The target is a sulfite reductase from Thioclava, possibly a single domain of it: MARAIPAQVVSANHLIEGDAIWFTGTGWCRSIAKAQVAETPEDAQVLLAQAQSGAEAARAVSLYLAEVAITPNGPRPTHFREIYRVRSHKTHPQLHEVS

The starting binder is a nanobody: QVQLVESGGGLVQAGGSLRLSCAVSGRTEDVSFVGWFRQAPGKEREFVAGIALRSGRTYVADSAKGRFTISRDNAKNSVYLQMDSLKPEDTALYYCAAIVLESLFGSYRMPVEMYWGQGTQVTVSS

The two are predicted to dock like this:
């Protein structure tokens, strides 16, 4: 059977605060569960291009595509370093103001 | 190692058309996506349209849908933005950009390299 193409999200660090952020399709947030998922390489590239737009684009640095698993509660990281990155973000609530 | 040069901007009346060109040079075989962006004075940079170079699949932002078309000429390593039914709010500096994706050892991330052109001015008068 054909191998499934991995789903991906766009992640970055906030320029000033240095913590992990994820692109939602229209802005950036601190919850990976709200990240916009790209299911093809072409959609991932469009998502990267969209992430370069808007007022907050200048505050997102070191952009990369990260593999995720799609779950009913949203995308979740699959690699242990990304799991740790998500977990570490959750322990800094005064840096987290995503509505 | 990727260079982009935009051309084709200018002054046009509302309702008119322009065709922008983005000439891509350097390590063009590594470029996976070319996109057009614009920035008007006092506004943030906005994605306008893009094309995935391996598949030829195109994407157009909602603000430009139905009016702008992106295409490419493989022989010339060029990407074109055809802009029809232009409006004064389309006035902006238009940039093209190239995405080069890199694999890290371990394969769980793909860092992104973006290369930008210098821009070409589009001015739409009423």
């Amino acid at each position: 059977m054909a191998r499934a193409i991995p789903a991906q999200v766009v992640s970055a660090n906030h320029l000033i605060e240095g913590d992990a952020i994820w692109f939602t399709g229209t802005g950036w947030c601190r919850s990976i569960a709200k990240a916009q998922v790209a299911e093809t390489p072409e959609d991932a590239q469009v998502l990267l291009a969209q992430a370069q737009s808007g007022a907050e684009a200048a505050r997102a640095v070191s952009l990369y595509l990260a593999e995720v698993a799609i779950t009913p509660n949203g995308p979740r990281p699959t690699h242990f370093r990304e799991i740790y990155r998500v977990r570490s973000h959750k322990t800094h609530p005064q840096l987290h103001e995503v509505s | 190692q990727v260079q982009l040069v935009e051309s084709g901007g200018g002054l046009v009346q509302a309702g008119g058309s322009l065709r922008l060109s983005c000439a891509v040079s350097g390590r063009t075989e590594d470029v996976s996506f070319v996109g057009w962006f614009r920035q008007a004075p006092g506004k943030e940079r906005e994605f306008v349209a893009g094309i995935a170079l391996r598949s030829g699949r195109t994407y157009v932002a909602d603000s430009a849908k139905g009016r702008f078309t992106i295409s490419r000429d493989n022989a010339k390593n060029s990407v074109y933005l055809q802009m029809d039914s232009l409006k004064p709010e389309d006035t902006a500096l238009y940039y093209c950009a190239a995405i080069v994706l890199e694999s890290l050892f371990g394969s769980y991330r793909m860092p992104v390299e973006m290369y930008w052109g210098q821009g070409t001015q589009v001015t739409v008068s009423s």

The site combines a helical stretch of the target (E42 to Q52), the loop after it, a strand (Y64 to E67) and a patch around H79 and E82. The nanobody meets the helical stretch with CDR1, CDR2 and its framework, while CDR3 runs along the strand. Residues are numbered sequentially along each chain, without an antibody numbering scheme, and every mutation is in the binder. All structures and outcomes here are computed predictions, with no binding measurements behind them.

Problem: In CDR1, S32 hydrogen-bonds to the target's Q45. What does S32L do to the starting design?

Solution: It is predicted to be tolerated. Leucine rests against Q45 in place of the hydrogen bond, and the binder's L101 loses its own contact with Q45. This looks like an even trade, and the starting design remains the current lead.

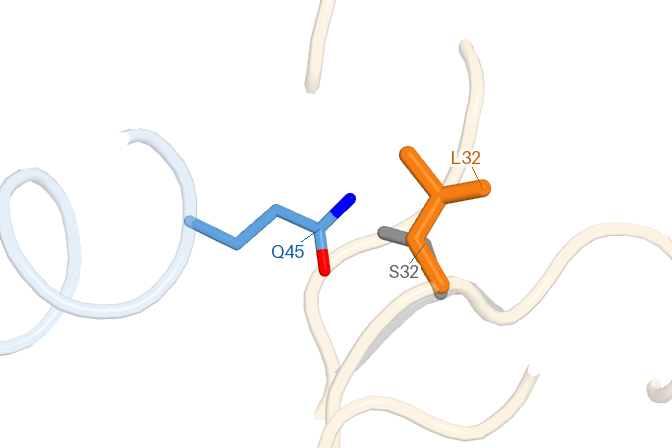
S32L beside the target's Q45, with the old side chain in gray, the new one in orange and target residues in blue. Throughout, dashed lines are the polar contacts of just the one model drawn; only those that persist from model to model count as bonds in the text.

Problem: F33 in CDR1 lies against the target's Q45, V46 and A49, and L101 in CDR3 touches Q45 and L65. How does F33S+L101S fare?

Solution: The result is a large predicted loss, with no reliable placement of the binder. Two small polar side chains probably cannot cover the surface that the hydrophobic pair did, though the blame cannot be divided between them.

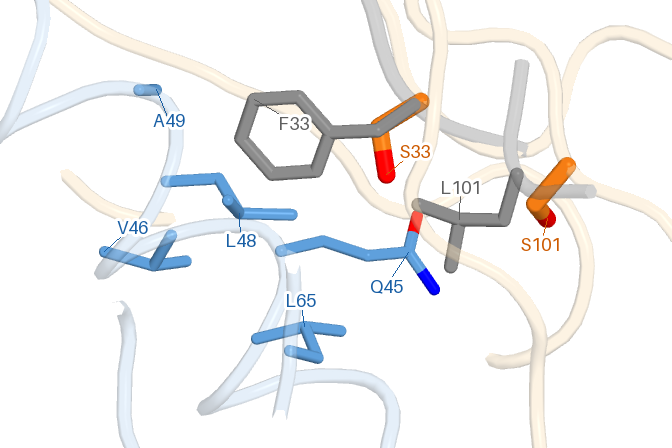
F33S+L101S laid onto the earlier pose, with target residues Q45, V46, L48, A49 and L65.

Problem: P111 in CDR3 only grazes the target's Y64. What happens when it changes along with the helix-facing F33, in F33M+P111Y?

Solution: The pair is predicted to be damaging, and the binding mode becomes uncertain. Methionine may be a poor substitute for a flat ring, or tyrosine may disturb the loop.

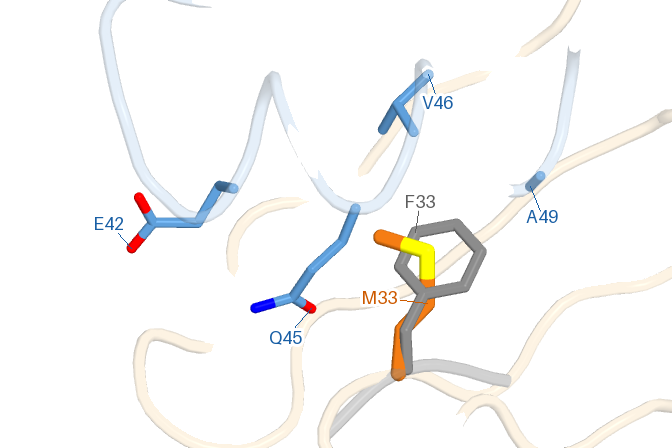
F33M with target residues E42, Q45, V46 and A49.

Problem: In CDR3, Y108 leans on the target's H79, R81 and E82, while M110 touches L65 and shares a backbone hydrogen bond with it. What is the effect of Y108G+M110Q?

Solution: This is a predicted gain, and the variant becomes the current lead. G108 gives up the ring's contacts but forms a backbone hydrogen bond with the target's E67. Q110 keeps both interactions with L65 and adds a hydrogen bond to Q8. CDR3 seems to pair more fully with the target strand, although neither mutation can be credited alone.

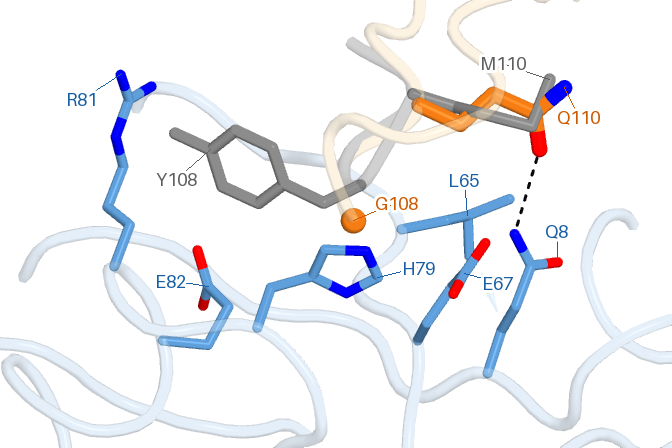
Y108G+M110Q with target residues Q8, L65, E67, H79, R81 and E82.

Problem: Two CDR3 residues sit at the fringe of the interface, S107 brushing the target's H79 and P111 brushing Y64. Does S107T+P111E make a difference?

Solution: It is predicted to be advantageous, and both mutations join the current lead. T107 lightly touches H79 and R81, and E111 remains at the edge of Y64. These faint contacts do not explain the gain.

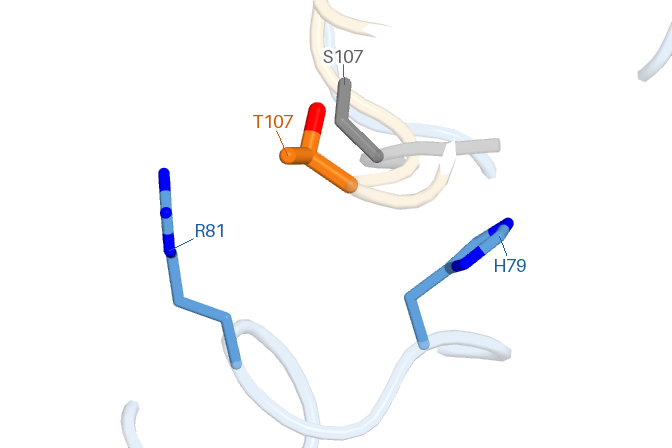
S107T with target residues H79 and R81.

Problem: V112 in CDR3 nestles against the target's L48, L63 and Y64. What follows from V112D?

Solution: A large predicted loss follows, and the binder has no dependable position on the target. The likely cause is a carboxylate placed among hydrophobic side chains, where it would shed water without finding a charged partner.

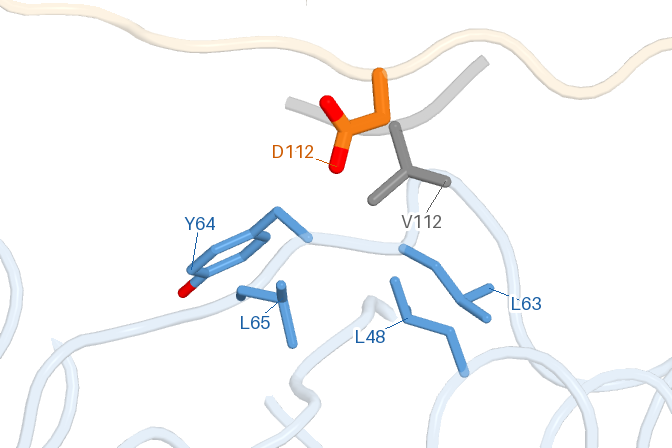
V112D laid onto the earlier pose, with target residues L48, L63, Y64 and L65.

Problem: In the current lead, F33 covers the target's Q45 and V46, while R57 in CDR2 touches E42 and forms a salt bridge with D43. How does F33H+R57G compare?

Solution: It is predicted to be very damaging, leaving the arrangement of the complex in doubt. Histidine is smaller and more polar than phenylalanine, and glycine cannot make the salt bridge. Either change could be responsible.

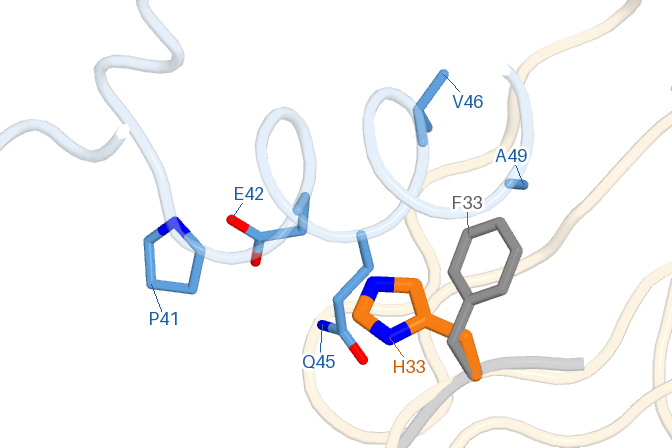
F33H laid onto the earlier pose, with target residues P41, E42, Q45, V46 and A49.

Problem: L101 spans the target's Q45 and L65, and V112 sits against L48, L63 and Y64. What comes of L101T+V112W?

Solution: The pair brings a large predicted loss. T101 leaves L65 and scarcely reaches Q45. W112 touches L48 and L63 and hydrogen-bonds to the L63 backbone, but loses Y64, and the binder's R57 slips off E42. Threonine may be too short, tryptophan too bulky, or both.

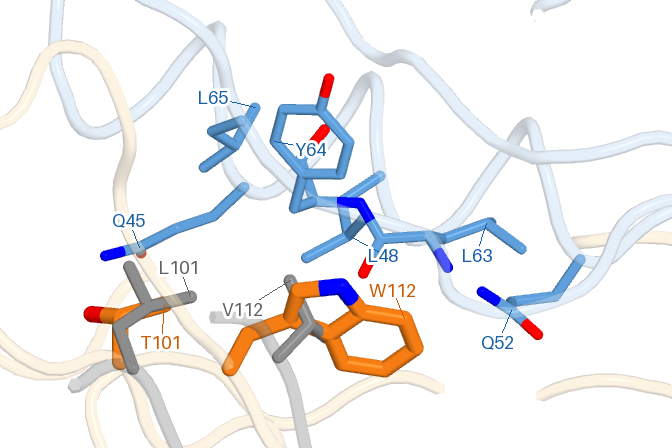
L101T+V112W with target residues Q45, L48, Q52, L63, Y64 and L65.

Problem: F33 and L101 both meet the target's Q45, with F33 also on V46 and L101 on L65. What does F33S+L101V do?

Solution: The predicted loss is large, and the binder docks differently. S33 now lies against the target's H79, and V101 against T78. Valine is still hydrophobic, but the two smaller side chains apparently cannot hold the original pose.

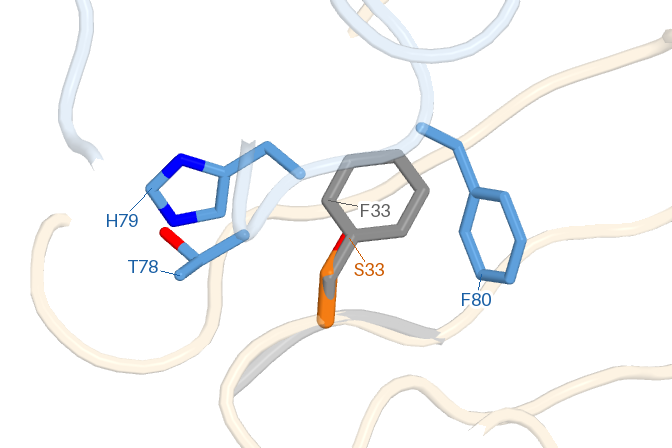
F33S with the old binder laid onto the new pose, near target residues T78, H79 and F80.

Problem: How does L101E, on its own, change the position that contacts the target's Q45 and L65?

Solution: This single mutation is predicted to be very damaging. E101 only skims Q45, L48 and L65, and the binder's V112 loses contact with Y64. A charge probably suits this largely nonpolar spot poorly, and the disturbance seems to spread along CDR3.

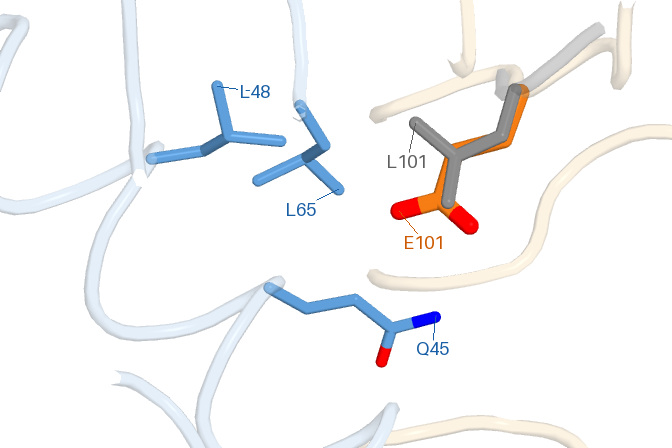
L101E with target residues Q45, L48 and L65.

Problem: S55 in CDR2 touches the target's E42 and hydrogen-bonds to it. What is the result of S55A?

Solution: The prediction is essentially unchanged, so the current lead stays. A55 keeps the contact without the hydrogen bond, and the binder's F33 picks up the target's A49. The hydroxyl seems to add little, perhaps because water can replace it.

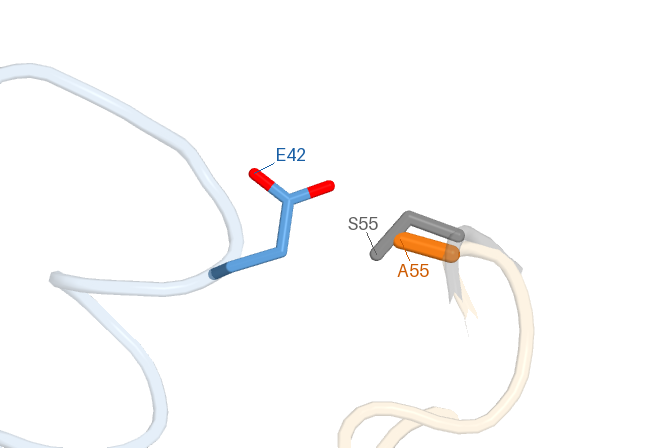
S55A with target residue E42.

Problem: What does F33P alone do to the position facing the target's Q45 and V46?

Solution: It causes a large predicted loss, with no trustworthy docking. Proline removes the aromatic surface and constrains the CDR1 backbone, and either could matter. Position 33 is therefore sensitive in its own right, consistent with the paired mutations there.

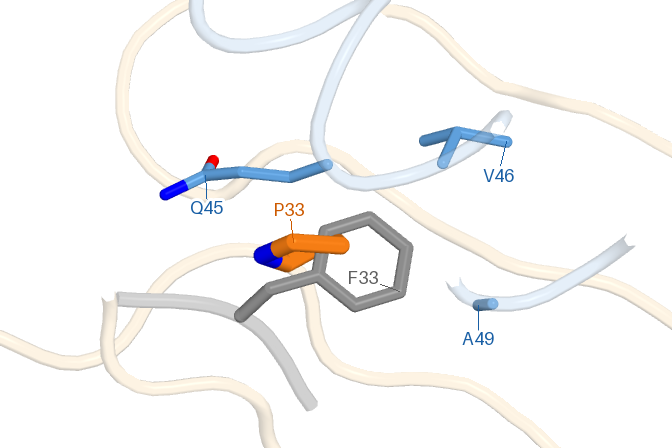
F33P with target residues Q45, V46 and A49.

Problem: R109 in CDR3 hydrogen-bonds to the target's Y64, touches Y64 and R81, and forms a salt bridge with E82, while sitting near the like charges of R81 and R85. Q110 hydrogen-bonds to Q8 and meets L65 through both packing and a backbone bond. How does R109Y+Q110E fare?

Solution: The combination is predicted to be very damaging. Y109 lies against Y64 and R81 without arginine's polar interactions, and E110 keeps its hydrogen bonds but no longer nestles against L65. The ring may fit poorly, or a charge beside L65 may be costly; this trial cannot tell which.

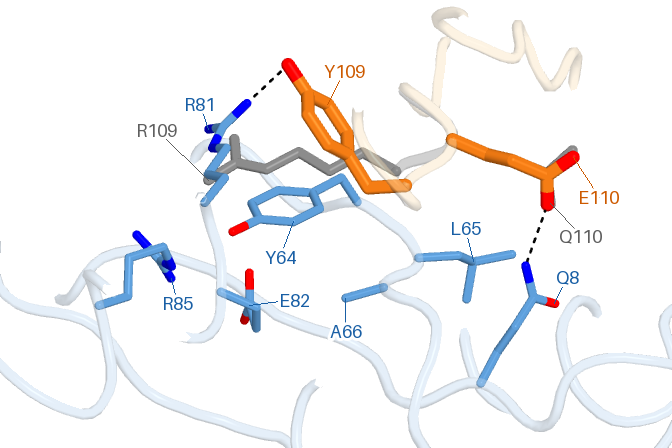
R109Y+Q110E with target residues Q8, Y64, L65, A66, R81, E82 and R85.

Problem: Near the end of CDR3, M114 rests against the target's Q52. What is the effect of M114F?

Solution: The mutation is predicted to be advantageous and is carried into the current lead. F114 keeps Q52 and also reaches L48, while the binder's S55 loses some contact with E42. The broad ring probably covers more of the hydrophobic patch beside the binder's V112.

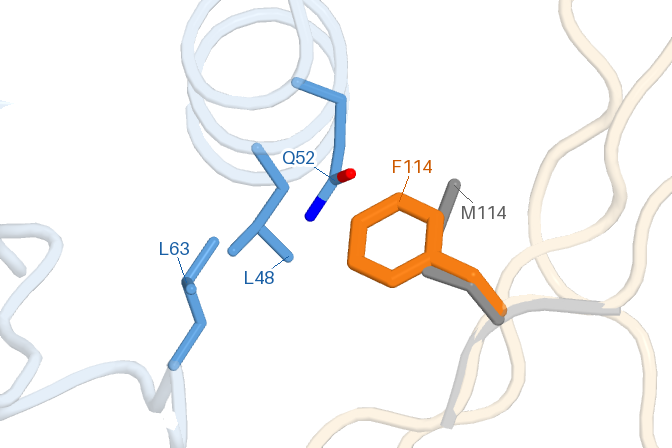
M114F with target residues L48, Q52 and L63.

Problem: Y59 in CDR2 lies against the target's E42 and V46 and hydrogen-bonds to D43. R109 touches and hydrogen-bonds to Y64 and pairs with E82, close to the positive R85. What does Y59F+R109T do?

Solution: The pair is predicted to be tolerated, and the current lead stands. F59 retains E42 and V46 without the hydrogen bond, and T109 fits against Y64, A66 and E82. Relief from repulsion by R85 may offset the lost bonds. The E82 salt bridge thus looks dispensable, so its removal is unlikely to be the whole explanation for R109Y+Q110E.

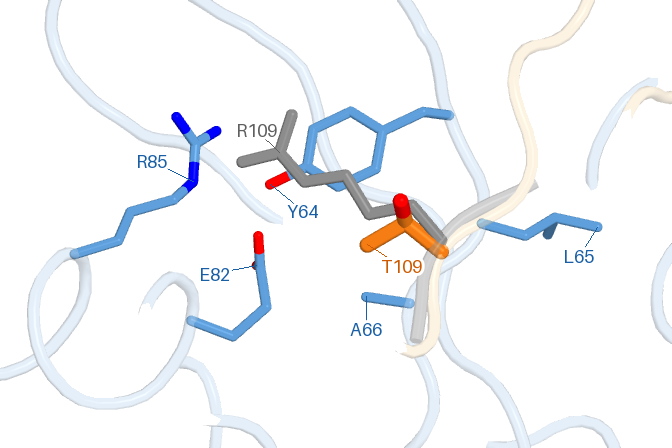
R109T with target residues Y64, L65, A66, E82 and R85.

Problem: R57 touches the target's E42 and forms a salt bridge with D43, and V112 contacts L48, L63 and Y64. How does R57K+V112A compare?

Solution: There is little predicted change, and neither mutation is kept. K57 preserves both of arginine's interactions. A112 still touches L48 and makes a backbone hydrogen bond with L63. Elsewhere, the binder's F33 gains contact with A49, S55 with E42, and F114 with L63. Alanine brings neither charge nor bulk, and the neighboring F114 may make up for its smaller size.

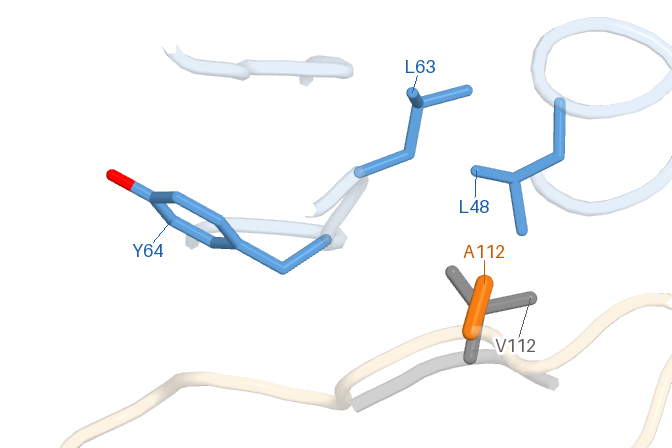
V112A with target residues L48, L63 and Y64.

The best design overall carries S107T+Y108G+M110Q+P111E+M114F, all in CDR3. It is a large predicted gain over the start, and its interface is modelled with confidence: QVQLVESGGGLVQAGGSLRLSCAVSGRTEDVSFVGWFRQAPGKEREFVAGIALRSGRTYVADSAKGRFTISRDNAKNSVYLQMDSLKPEDTALYYCAAIVLESLFGTGRQEVEFYWGQGTQVTVSS

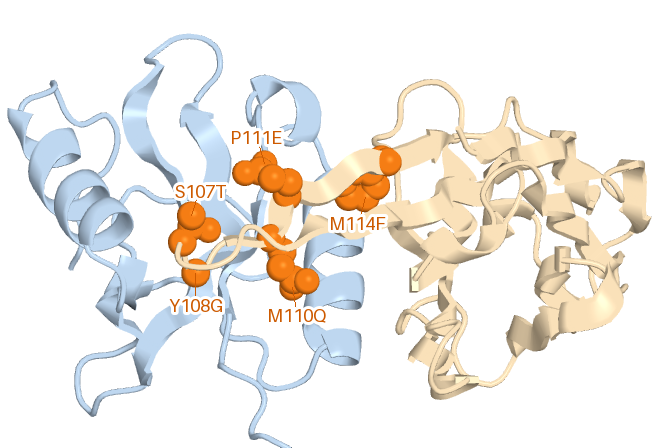
The final complex, with the target in pale blue, the binder in pale orange and the side chains that differ from the start as orange spheres.

The predictions favor a binder that covers the target's Q45, V46, L48, L63 and L65 with well-fitted hydrophobic side chains. That means phenylalanine at binder position 33, leucine at 101, a small nonpolar residue at 112, and phenylalanine at 114 reaching L48 and Q52. They also favor a CDR3 that pairs with the target backbone at L65 and E67, as G108 and Q110 do together, with Q110 also bonding to Q8. T107 and E111 help as a pair, for reasons that are unclear. The framework residues F37, E44, R45, F47 and W116 contact the target's A49 to A55 stretch, but were never varied.

The polar contacts look more forgiving. Binder positions 32, 55, 59 and 109 can each give up a hydrogen bond in the variants tried, and lysine can supply the positive charge at 57 opposite D43. The predictions argue against acidic residues at 101 or 112, replacing F33, and the combinations L101T+V112W and R109Y+Q110E.